The target is the Tfp pilus assembly protein PilF.

Target sequence: MPKPGTEGSSVHRKLPKVKRVQTDDERVDEDLKVAKFYMRDDNLPGAYLRAQDAVKTQPDYSAAHYALAEIAQKMKKKDEAIAEFQTYLKLDPDGERAKEAHKALDQLK

Starting nanobody, numbered sequentially along the chain: QVQLQESGGGSVQAGGSLRLSCVASGSVFGIIFMDWYRQAPGKQRELVAGISSSGVTLYGDFVKGRFTISRDNAKNTVYLQMDSLKPEDTAVYYCAADQRLSRGTSAAYWGHGTQVTVSS

Predicted starting complex, target first:
Amino acid sequence: MPKPGTEGSSVHRKLPKVKRVQTDDERVDEDLKVAKFYMRDDNLPGAYLRAQDAVKTQPDYSAAHYALAEIAQKMKKKDEAIAEFQTYLKLDPDGERAKEAHKALDQLK
Amino acid sequence: QVQLQESGGGSVQAGGSLRLSCVASGSVFGIIFMDWYRQAPGKQRELVAGISSSGVTLYGDFVKGRFTISRDNAKNTVYLQMDSLKPEDTAVYYCAADQRLSRGTSAAYWGHGTQVTVSS
Repeated sequence: MPKPGTEGSSVHRKLPKVKRVQTDDERVDEDLKVAKFYMRDDNLPGAYLRAQDAVKTQPDYSAAHYALAEIAQKMKKKDEAIAEFQTYLKLDPDGERAKEAHKALDQLK
Repeated sequence: QVQLQESGGGSVQAGGSLRLSCVASGSVFGIIFMDWYRQAPGKQRELVAGISSSGVTLYGDFVKGRFTISRDNAKNTVYLQMDSLKPEDTAVYYCAADQRLSRGTSAAYWGHGTQVTVSS
């Protein structure tokens, strides 16, 4: 049986939404707040997905890499945690979390 | 500056329902989350629910399933639908907002609170 061709047999046009599109900055801020909440709730898989989205959305934002590193470390994802702490320090060597990142790397290596 | 105004509190019998509203006004650009917190006498303030500008919802462990947070972005208003209320839900309910000022920097704002009283 052939698949139904709906009206027009051409590509469906989506109507644009009226409301404002979320910016990358807003998406990352949301991701990091949600990840922090999921960490407190011991939802490591949820926190991880949110931190990954933050890093993918803004790969030059050091705080996103630090969040992903901490979550990966808590999940026992050693290689990813090391890579993300190193990326944090590369982006922000004198950052607010630099001492913590160095300490974590010492423990993981 | 953001101003938050709660409404919809009051007294209700156990098993009843209430709908709280919070309207944000002033410089509302960049509000990324609006939350409801509550504080009962002798207890610490605790998160009840939060909603992001994109519609992502968060619920505290003990209120999930009975309460529903929603948002009308056009009105800068957030709602908390509270069903199956228990005497333990008696508290002052506060609206809160997180506003993005710049990358990685935000401001927090609080309403004055609205009383919810649930009697058996």

All structures and binding outcomes here are computer predictions, and none has been measured.

In round 1, the D35S+S52G+L58F+D98S mutations are predicted to compromise affinity for the target severely. In the starting design, D35 (CDR1) and D98 (CDR3) form salt bridges with target K33. In CDR2, S52 hydrogen-bonds to target E30 and L58 rests against target F37. The variant cannot be placed reliably on the target. Removing the acids around K33 is a plausible cause, but the mutations are not separable.

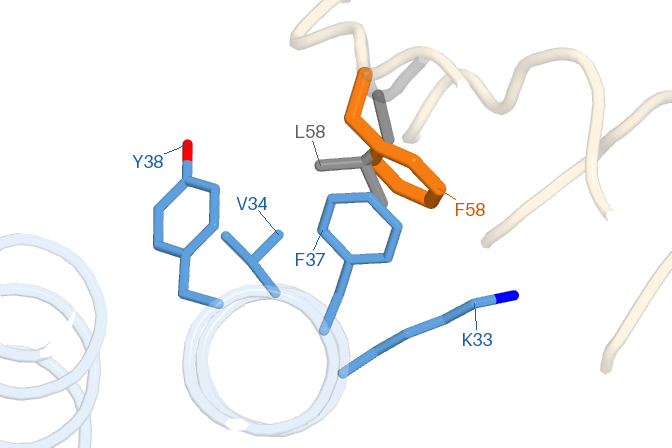
L58F overlaid on the earlier pose near target K33, V34, F37 and Y38, with the old side chain gray, the new one orange and target residues blue. Dashes in these pictures mark polar contacts in a single prediction; the text follows the consensus of the predictions, so the two can differ.

In round 2, the expectation is that V56Y leaves binding essentially unchanged. The CDR2 valine lies against target E30, whereas tyrosine reaches target V34 and R50 and hydrogen-bonds to Y38. Binder R100 also loses its packing against target D29, so gains and losses may cancel. The starting design remains the running best.

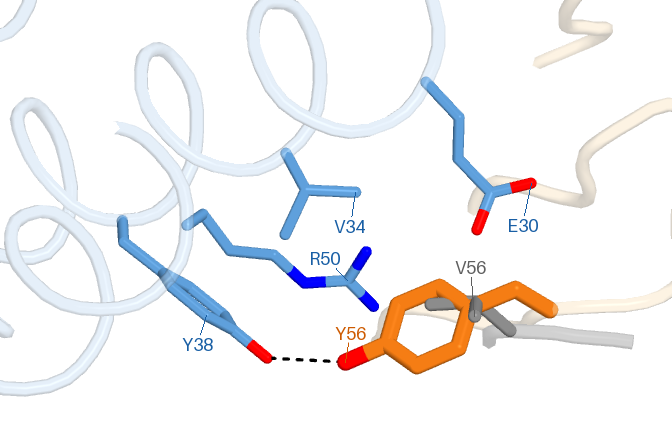
V56Y with target E30, V34, Y38 and R50.

With S52N+Y59V+D98Y+R103Q in place in round 3, the binder is predicted to fall far short of the running best. The mutations replace the partners of target E30 (S52), K33 (D98) and D60 and Y61 (R103), along with Y59, which only grazes target F37. No dependable pose emerges. The loss of charge pairing at both D98 and R103 may contribute.

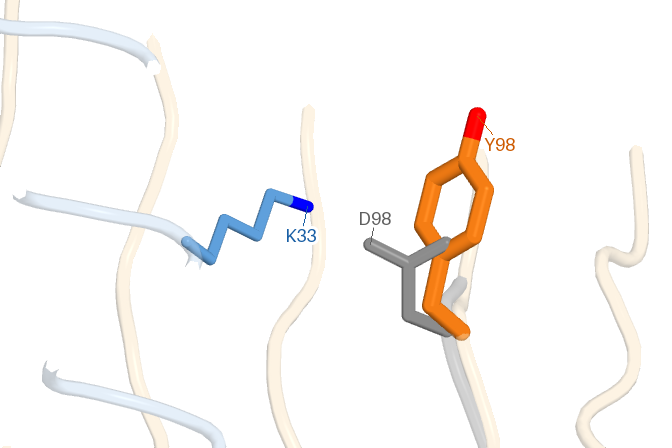
D98Y overlaid on the earlier pose beside target K33.

The computed verdict on V56L in round 4 is improved binding. Leucine keeps the valine's contact with target E30, but the pose shifts. Binder S53 gains a hydrogen bond to target E26, L58 now lies against target K33, and R103 trades its packing with target Y61 for packing with D60. The longer aliphatic side chain may seat CDR2 better on this helix. V56L is carried forward in the new running best.

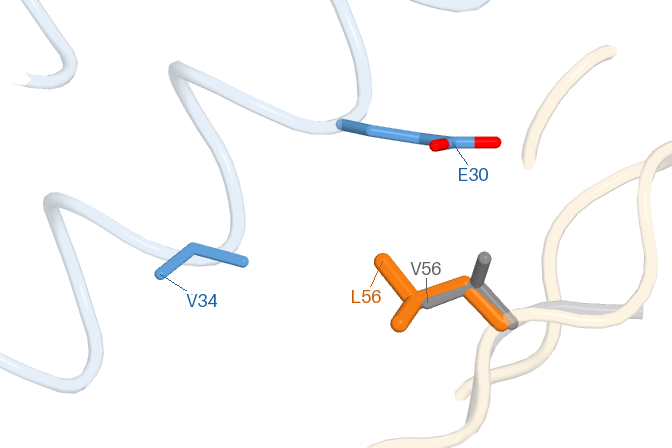
V56L near target E30 and V34, with the old binder laid onto the new pose.

In round 5, the D35E+S53R+S54R+L56V mutations sharply lower the predicted affinity. They lengthen the acid paired with target K33, reverse the leucine substitution, and replace the serines that hydrogen-bond to target E26 and E30. Arginine might seem suited to those glutamates, but the complex is not modelled with any certainty, and no single mutation can be blamed.

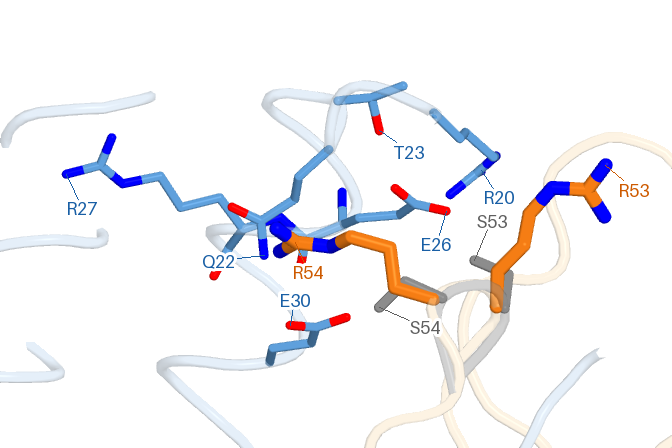
S53R and S54R overlaid on the earlier pose near target R20, E26, R27 and E30.

In round 6, the model suggests that S54Q greatly weakens binding. The CDR2 serine hydrogen-bonds to target E30, and the glutamine variant has no trustworthy pose. Glutamine can also donate hydrogen bonds, but its extra length may fit poorly in this design's arrangement against the helix.

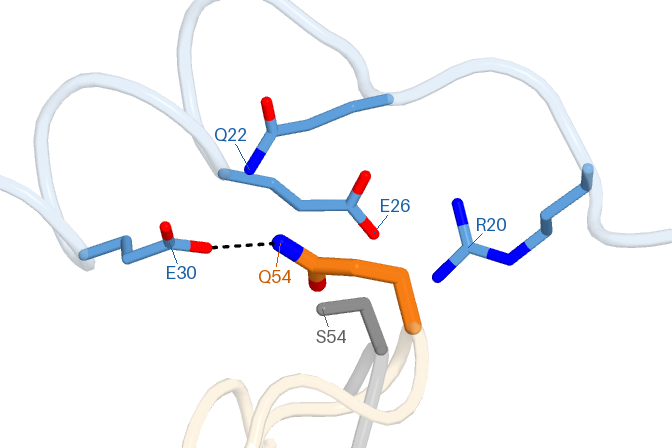
S54Q with target R20, Q22, E26 and E30.

With S54T+L56I+L58A+R103P in place in round 7, the modelled binder underperforms the running best by a wide margin. Positions 54 and 56, both facing target E30, become β-branched. Alanine removes most of the L58 side chain that covers target K33, V34 and F37, and proline ends the R103 salt bridge to target D60. Any of these could explain why the placement becomes uncertain.

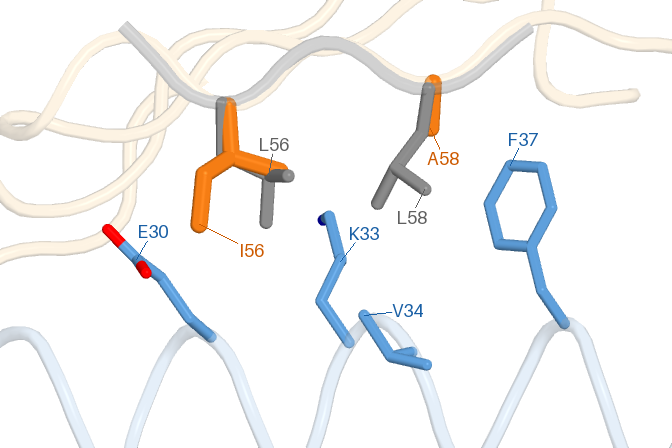
L58A and L56I overlaid on the earlier pose near target E30, K33, V34 and F37.

The verdict on F33Y+S52N+L58F+D98L in round 8 is much reduced predicted binding. All of these binder positions contact target E30 or K33, and the variant fails to settle into a credible pose. Added bulk may crowd the helix, while leucine cannot replace the charge of D98. As in rounds 1 and 3, positions 52 and 98 change together, so their effects remain confounded.

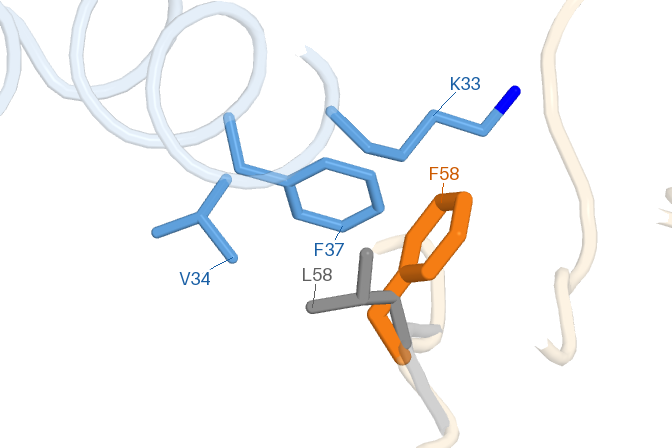
L58F overlaid on the earlier pose near target K33, V34 and F37.

In round 9, the R100L mutation is predicted to cost a large share of the affinity. In the running best, this CDR3 arginine forms salt bridges with target D25 and D29, hydrogen-bonds to Q58 and Y61, and lies against D25 and Y61. The leucine variant has no well-defined placement, presumably because a hydrocarbon side chain supplies neither the charge nor the hydrogen bonds.

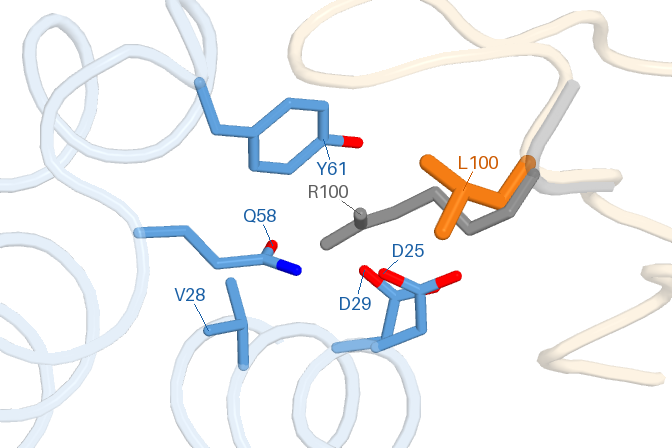
R100L overlaid on the earlier pose near target D25, D29, Q58 and Y61.

In round 10, the expectation is that L56K weakens binding considerably. Leucine sits against target E30, and although lysine could in principle pair with that acid, no reliable complex results. Since valine, tyrosine and leucine are all accommodated, the position appears to prefer an uncharged packing surface.

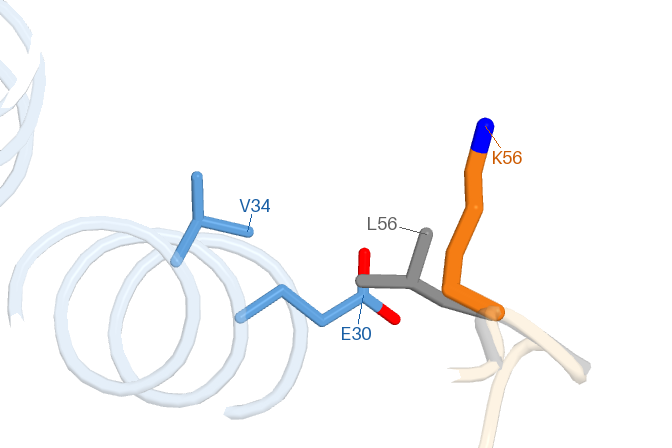
L56K overlaid on the earlier pose near target E30 and V34.

With R100N in place in round 11, predicted binding drops far below that of the running best. Asparagine can hydrogen-bond, but it is short and neutral, and the pose is again unresolved. Polarity alone seems insufficient to replace an arginine that spans target D25, D29, Q58 and Y61.

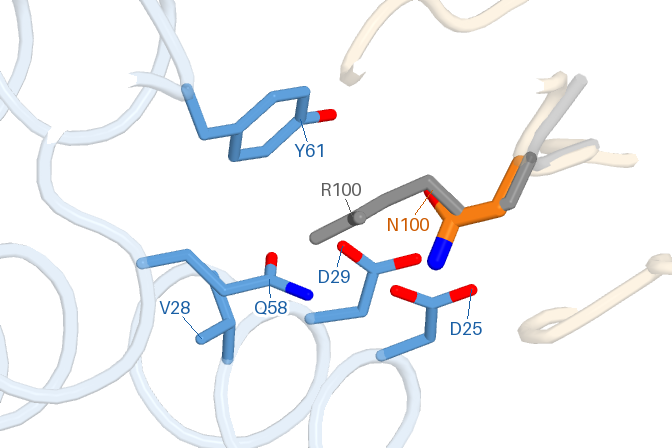
R100N overlaid on the earlier pose near target D25, D29, Q58 and Y61.

The computed verdict on I32K+S54Q+G104V+A108S in round 12 is greatly improved binding. In CDR1, I32 only rests against target E26 and D29, whereas K32 forms a salt bridge with D29 and a hydrogen bond to target Y61. In CDR3, G104 merely brushes the target, whereas V104 lies against target L91 and hydrogen-bonds through its backbone to target S62. S108 hydrogen-bonds to target E96, where alanine has no steady contact, and the unchanged T105 now meets target D92.

The pose shifts, and CDR2 gives up the hydrogen bonds from S52 and S54 to target E30 and from S53 to target E26. Q54 instead lies against E26. S54Q is highly unfavorable alone in round 6, so its tolerance here probably depends on the accompanying mutations. The gain cannot be assigned to any one of the four, and all enter the running best.

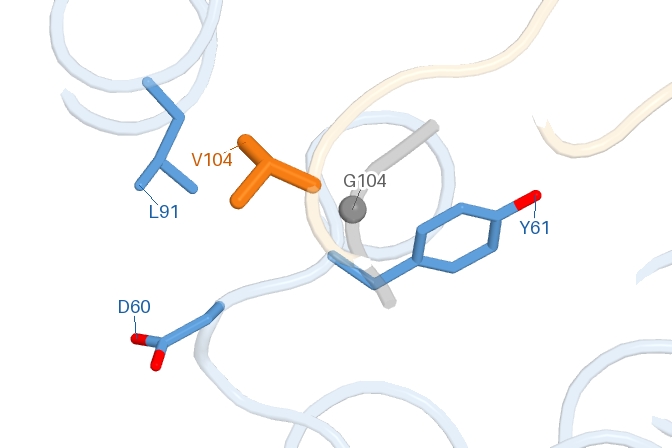
G104V with target D60, Y61 and L91.

In round 13, the R100H mutation severely compromises predicted affinity. In the shifted pose, arginine still bridges target D25 and D29 and hydrogen-bonds to Q58. Histidine is shorter and mostly neutral, and its variant cannot be positioned with confidence. The contacts added in round 12 apparently do not make the arginine dispensable.

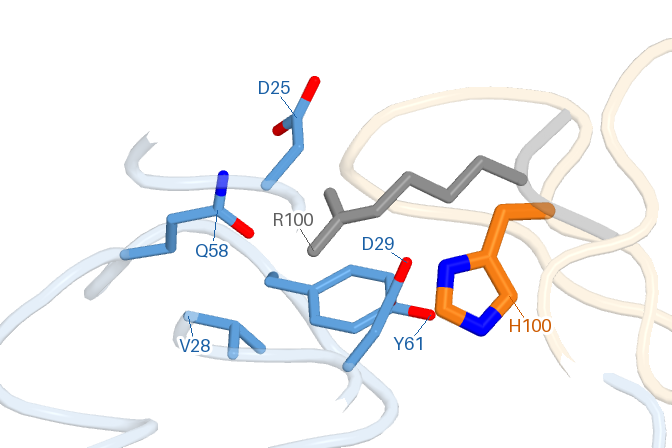
R100H with target D25, V28, D29, Q58 and Y61.

In round 14, the model suggests that V104N weakens binding substantially. Asparagine only skims target D60, Y61 and S62, losing valine's packing with L91 and its backbone hydrogen bonds to S62. Binder T105 also leaves target D92, and S108 loses a hydrogen bond to target E96. A compact, hydrophobic, β-branched residue at 104 thus seems to hold this stretch of CDR3 against the target.

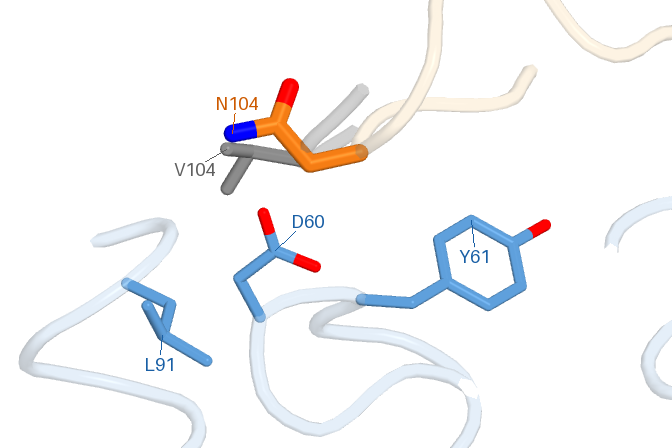
V104N with target D60, Y61 and L91.

With K32F+Q54S+L56V+V104R in place in round 15, the binder is expected to trail the running best by far. Phenylalanine removes the charge facing target D29, arginine puts a long, charged side chain where valine meets target L91, and the CDR2 positions near target E26 and E30 revert to their starting residues. The pose is indeterminate. The result is consistent with round 14 but does not isolate position 104.

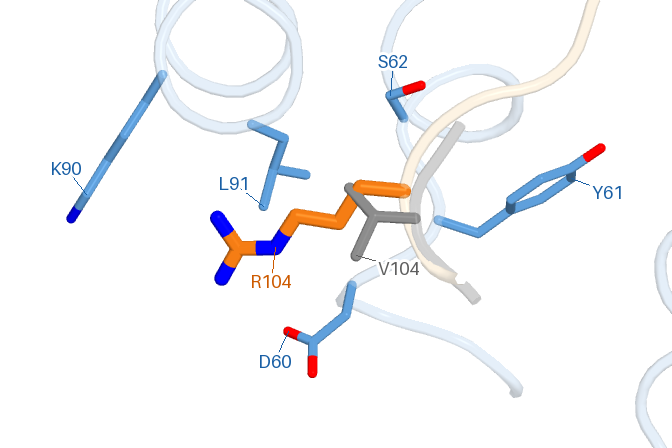
V104R overlaid on the earlier pose near target Y61, S62, K90 and L91.

The verdict on D35Q+G55P+T57V+Y59K in round 16 is a large loss of predicted binding, with no convincing pose. D35Q neutralizes a partner of target K33. Binder G55 and T57 make no steady contact and Y59 is only marginally in touch with target F37, so contacts say little about those mutations. Proline in place of glycine could, however, distort the CDR2 turn.

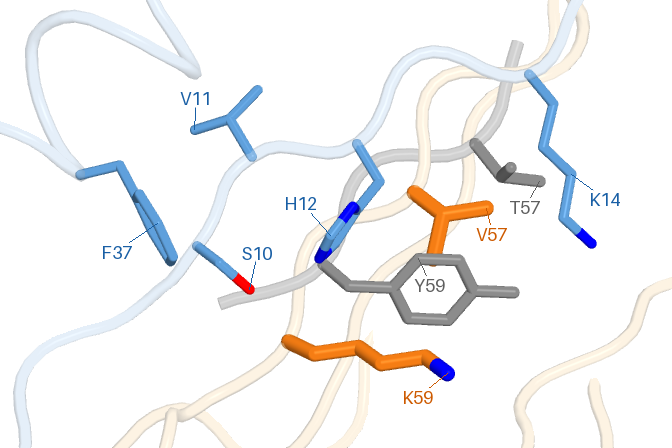
T57V and Y59K with target S10, V11, H12, K14 and F37.

In round 17, the G30N+K32R+D98I+R103A mutations are predicted to reduce affinity drastically, and the binder's placement is unreliable. Binder G30 and R103 have little or no target contact in the running best. K32R keeps the charge facing target D29 but changes its geometry, and D98I removes a salt bridge to target K33. Every variant lacking D98 has fared poorly, though always with other mutations present.

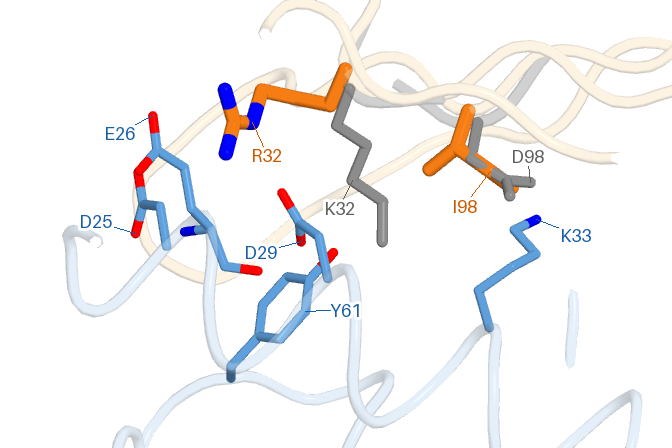
K32R and D98I overlaid on the earlier pose near target D25, D29, K33 and Y61.

In round 18, the expectation is that F33G strengthens binding. The CDR1 phenylalanine lies against target K33, which glycine hardly reaches. Binder D35 loses its packing with K33 but gains a salt bridge to target K36, and D98 loses its salt bridge to K33. Binder S52 now contacts K33, and framework L47 reaches target R40. Removing the ring may let neighboring residues settle more favorably along the helix. F33G is carried forward.

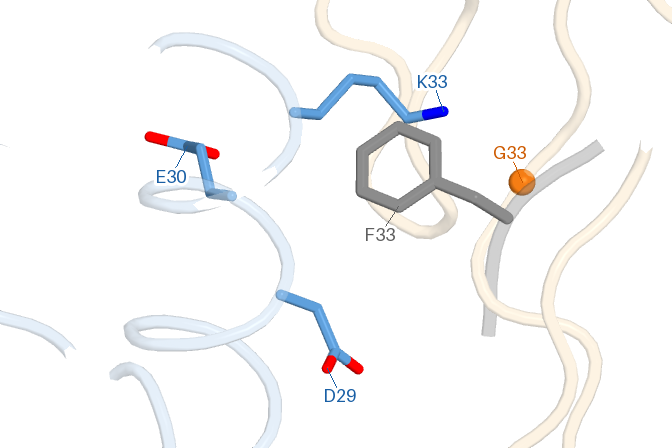
F33G with target D29, E30 and K33.

With R100Y in place in round 19, the binder is predicted to underperform the running best. Tyrosine keeps the packing against target D25 and Y61 and hydrogen-bonds to the D25 backbone, but the salt bridges to D25 and D29 and the hydrogen bond to Q58 disappear. Binder K32 also loses its salt bridge to D29. New hydrogen bonds from binder S53 to target D29 and from S106 to target Y61 apparently do not make up for the lost charge pairing, and R100 is retained.

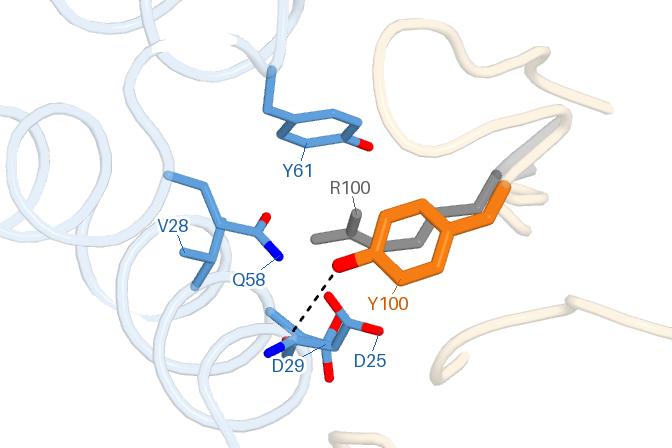
R100Y with target D25, V28, D29, Q58 and Y61.

The best design overall is that of round 18, carrying I32K+F33G+S54Q+V56L+G104V+A108S. It has a confidently modelled interface and is predicted to bind far better than the starting nanobody.

Final sequence: QVQLQESGGGSVQAGGSLRLSCVASGSVFGIKGMDWYRQAPGKQRELVAGISSQGLTLYGDFVKGRFTISRDNAKNTVYLQMDSLKPEDTAVYYCAADQRLSRVTSASYWGHGTQVTVSS

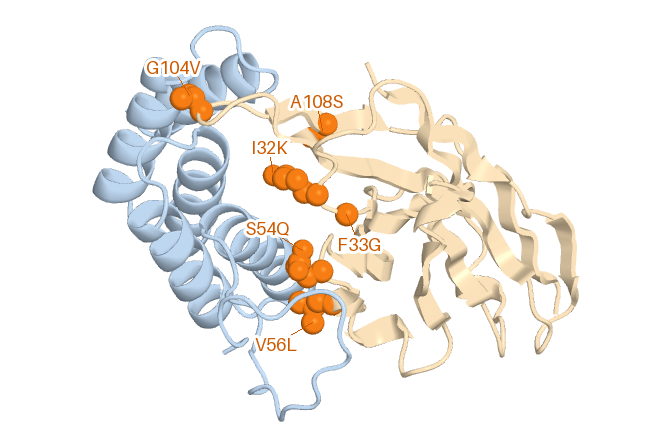
The final complex, with the target pale blue, the binder pale orange and side chains that differ from the start shown as orange spheres.

The predictions favor a binder that matches the charges along the target helix from D25 to R40. The acidic end, at target D25 and D29, calls for long, basic side chains. Binder R100 is the best supported, since leucine, asparagine, histidine and tyrosine all lower predicted binding, and K32 joins it at D29. The basic stretch suits acids: in the final model, binder D35 pairs with target K33 and K36, D98 with K36, and framework E46 with R40. These acids are never tested singly.

The predictions also favor moderately sized aliphatic residues for packing, with binder L56 against target E30, L58 over K33, V34 and F37, and V104 against L91, where its backbone can bond to target S62. Polar side chains complete the interface, with binder Q54 reaching target R20 and E26, and S108 reaching E96. At binder position 33, glycine is preferred to phenylalanine. The changes to avoid are loss of the arginine at 100, lysine at 56, asparagine at 104, glutamine at 54 without its accompanying mutations and, more tentatively, loss of the acids at 35 and 98.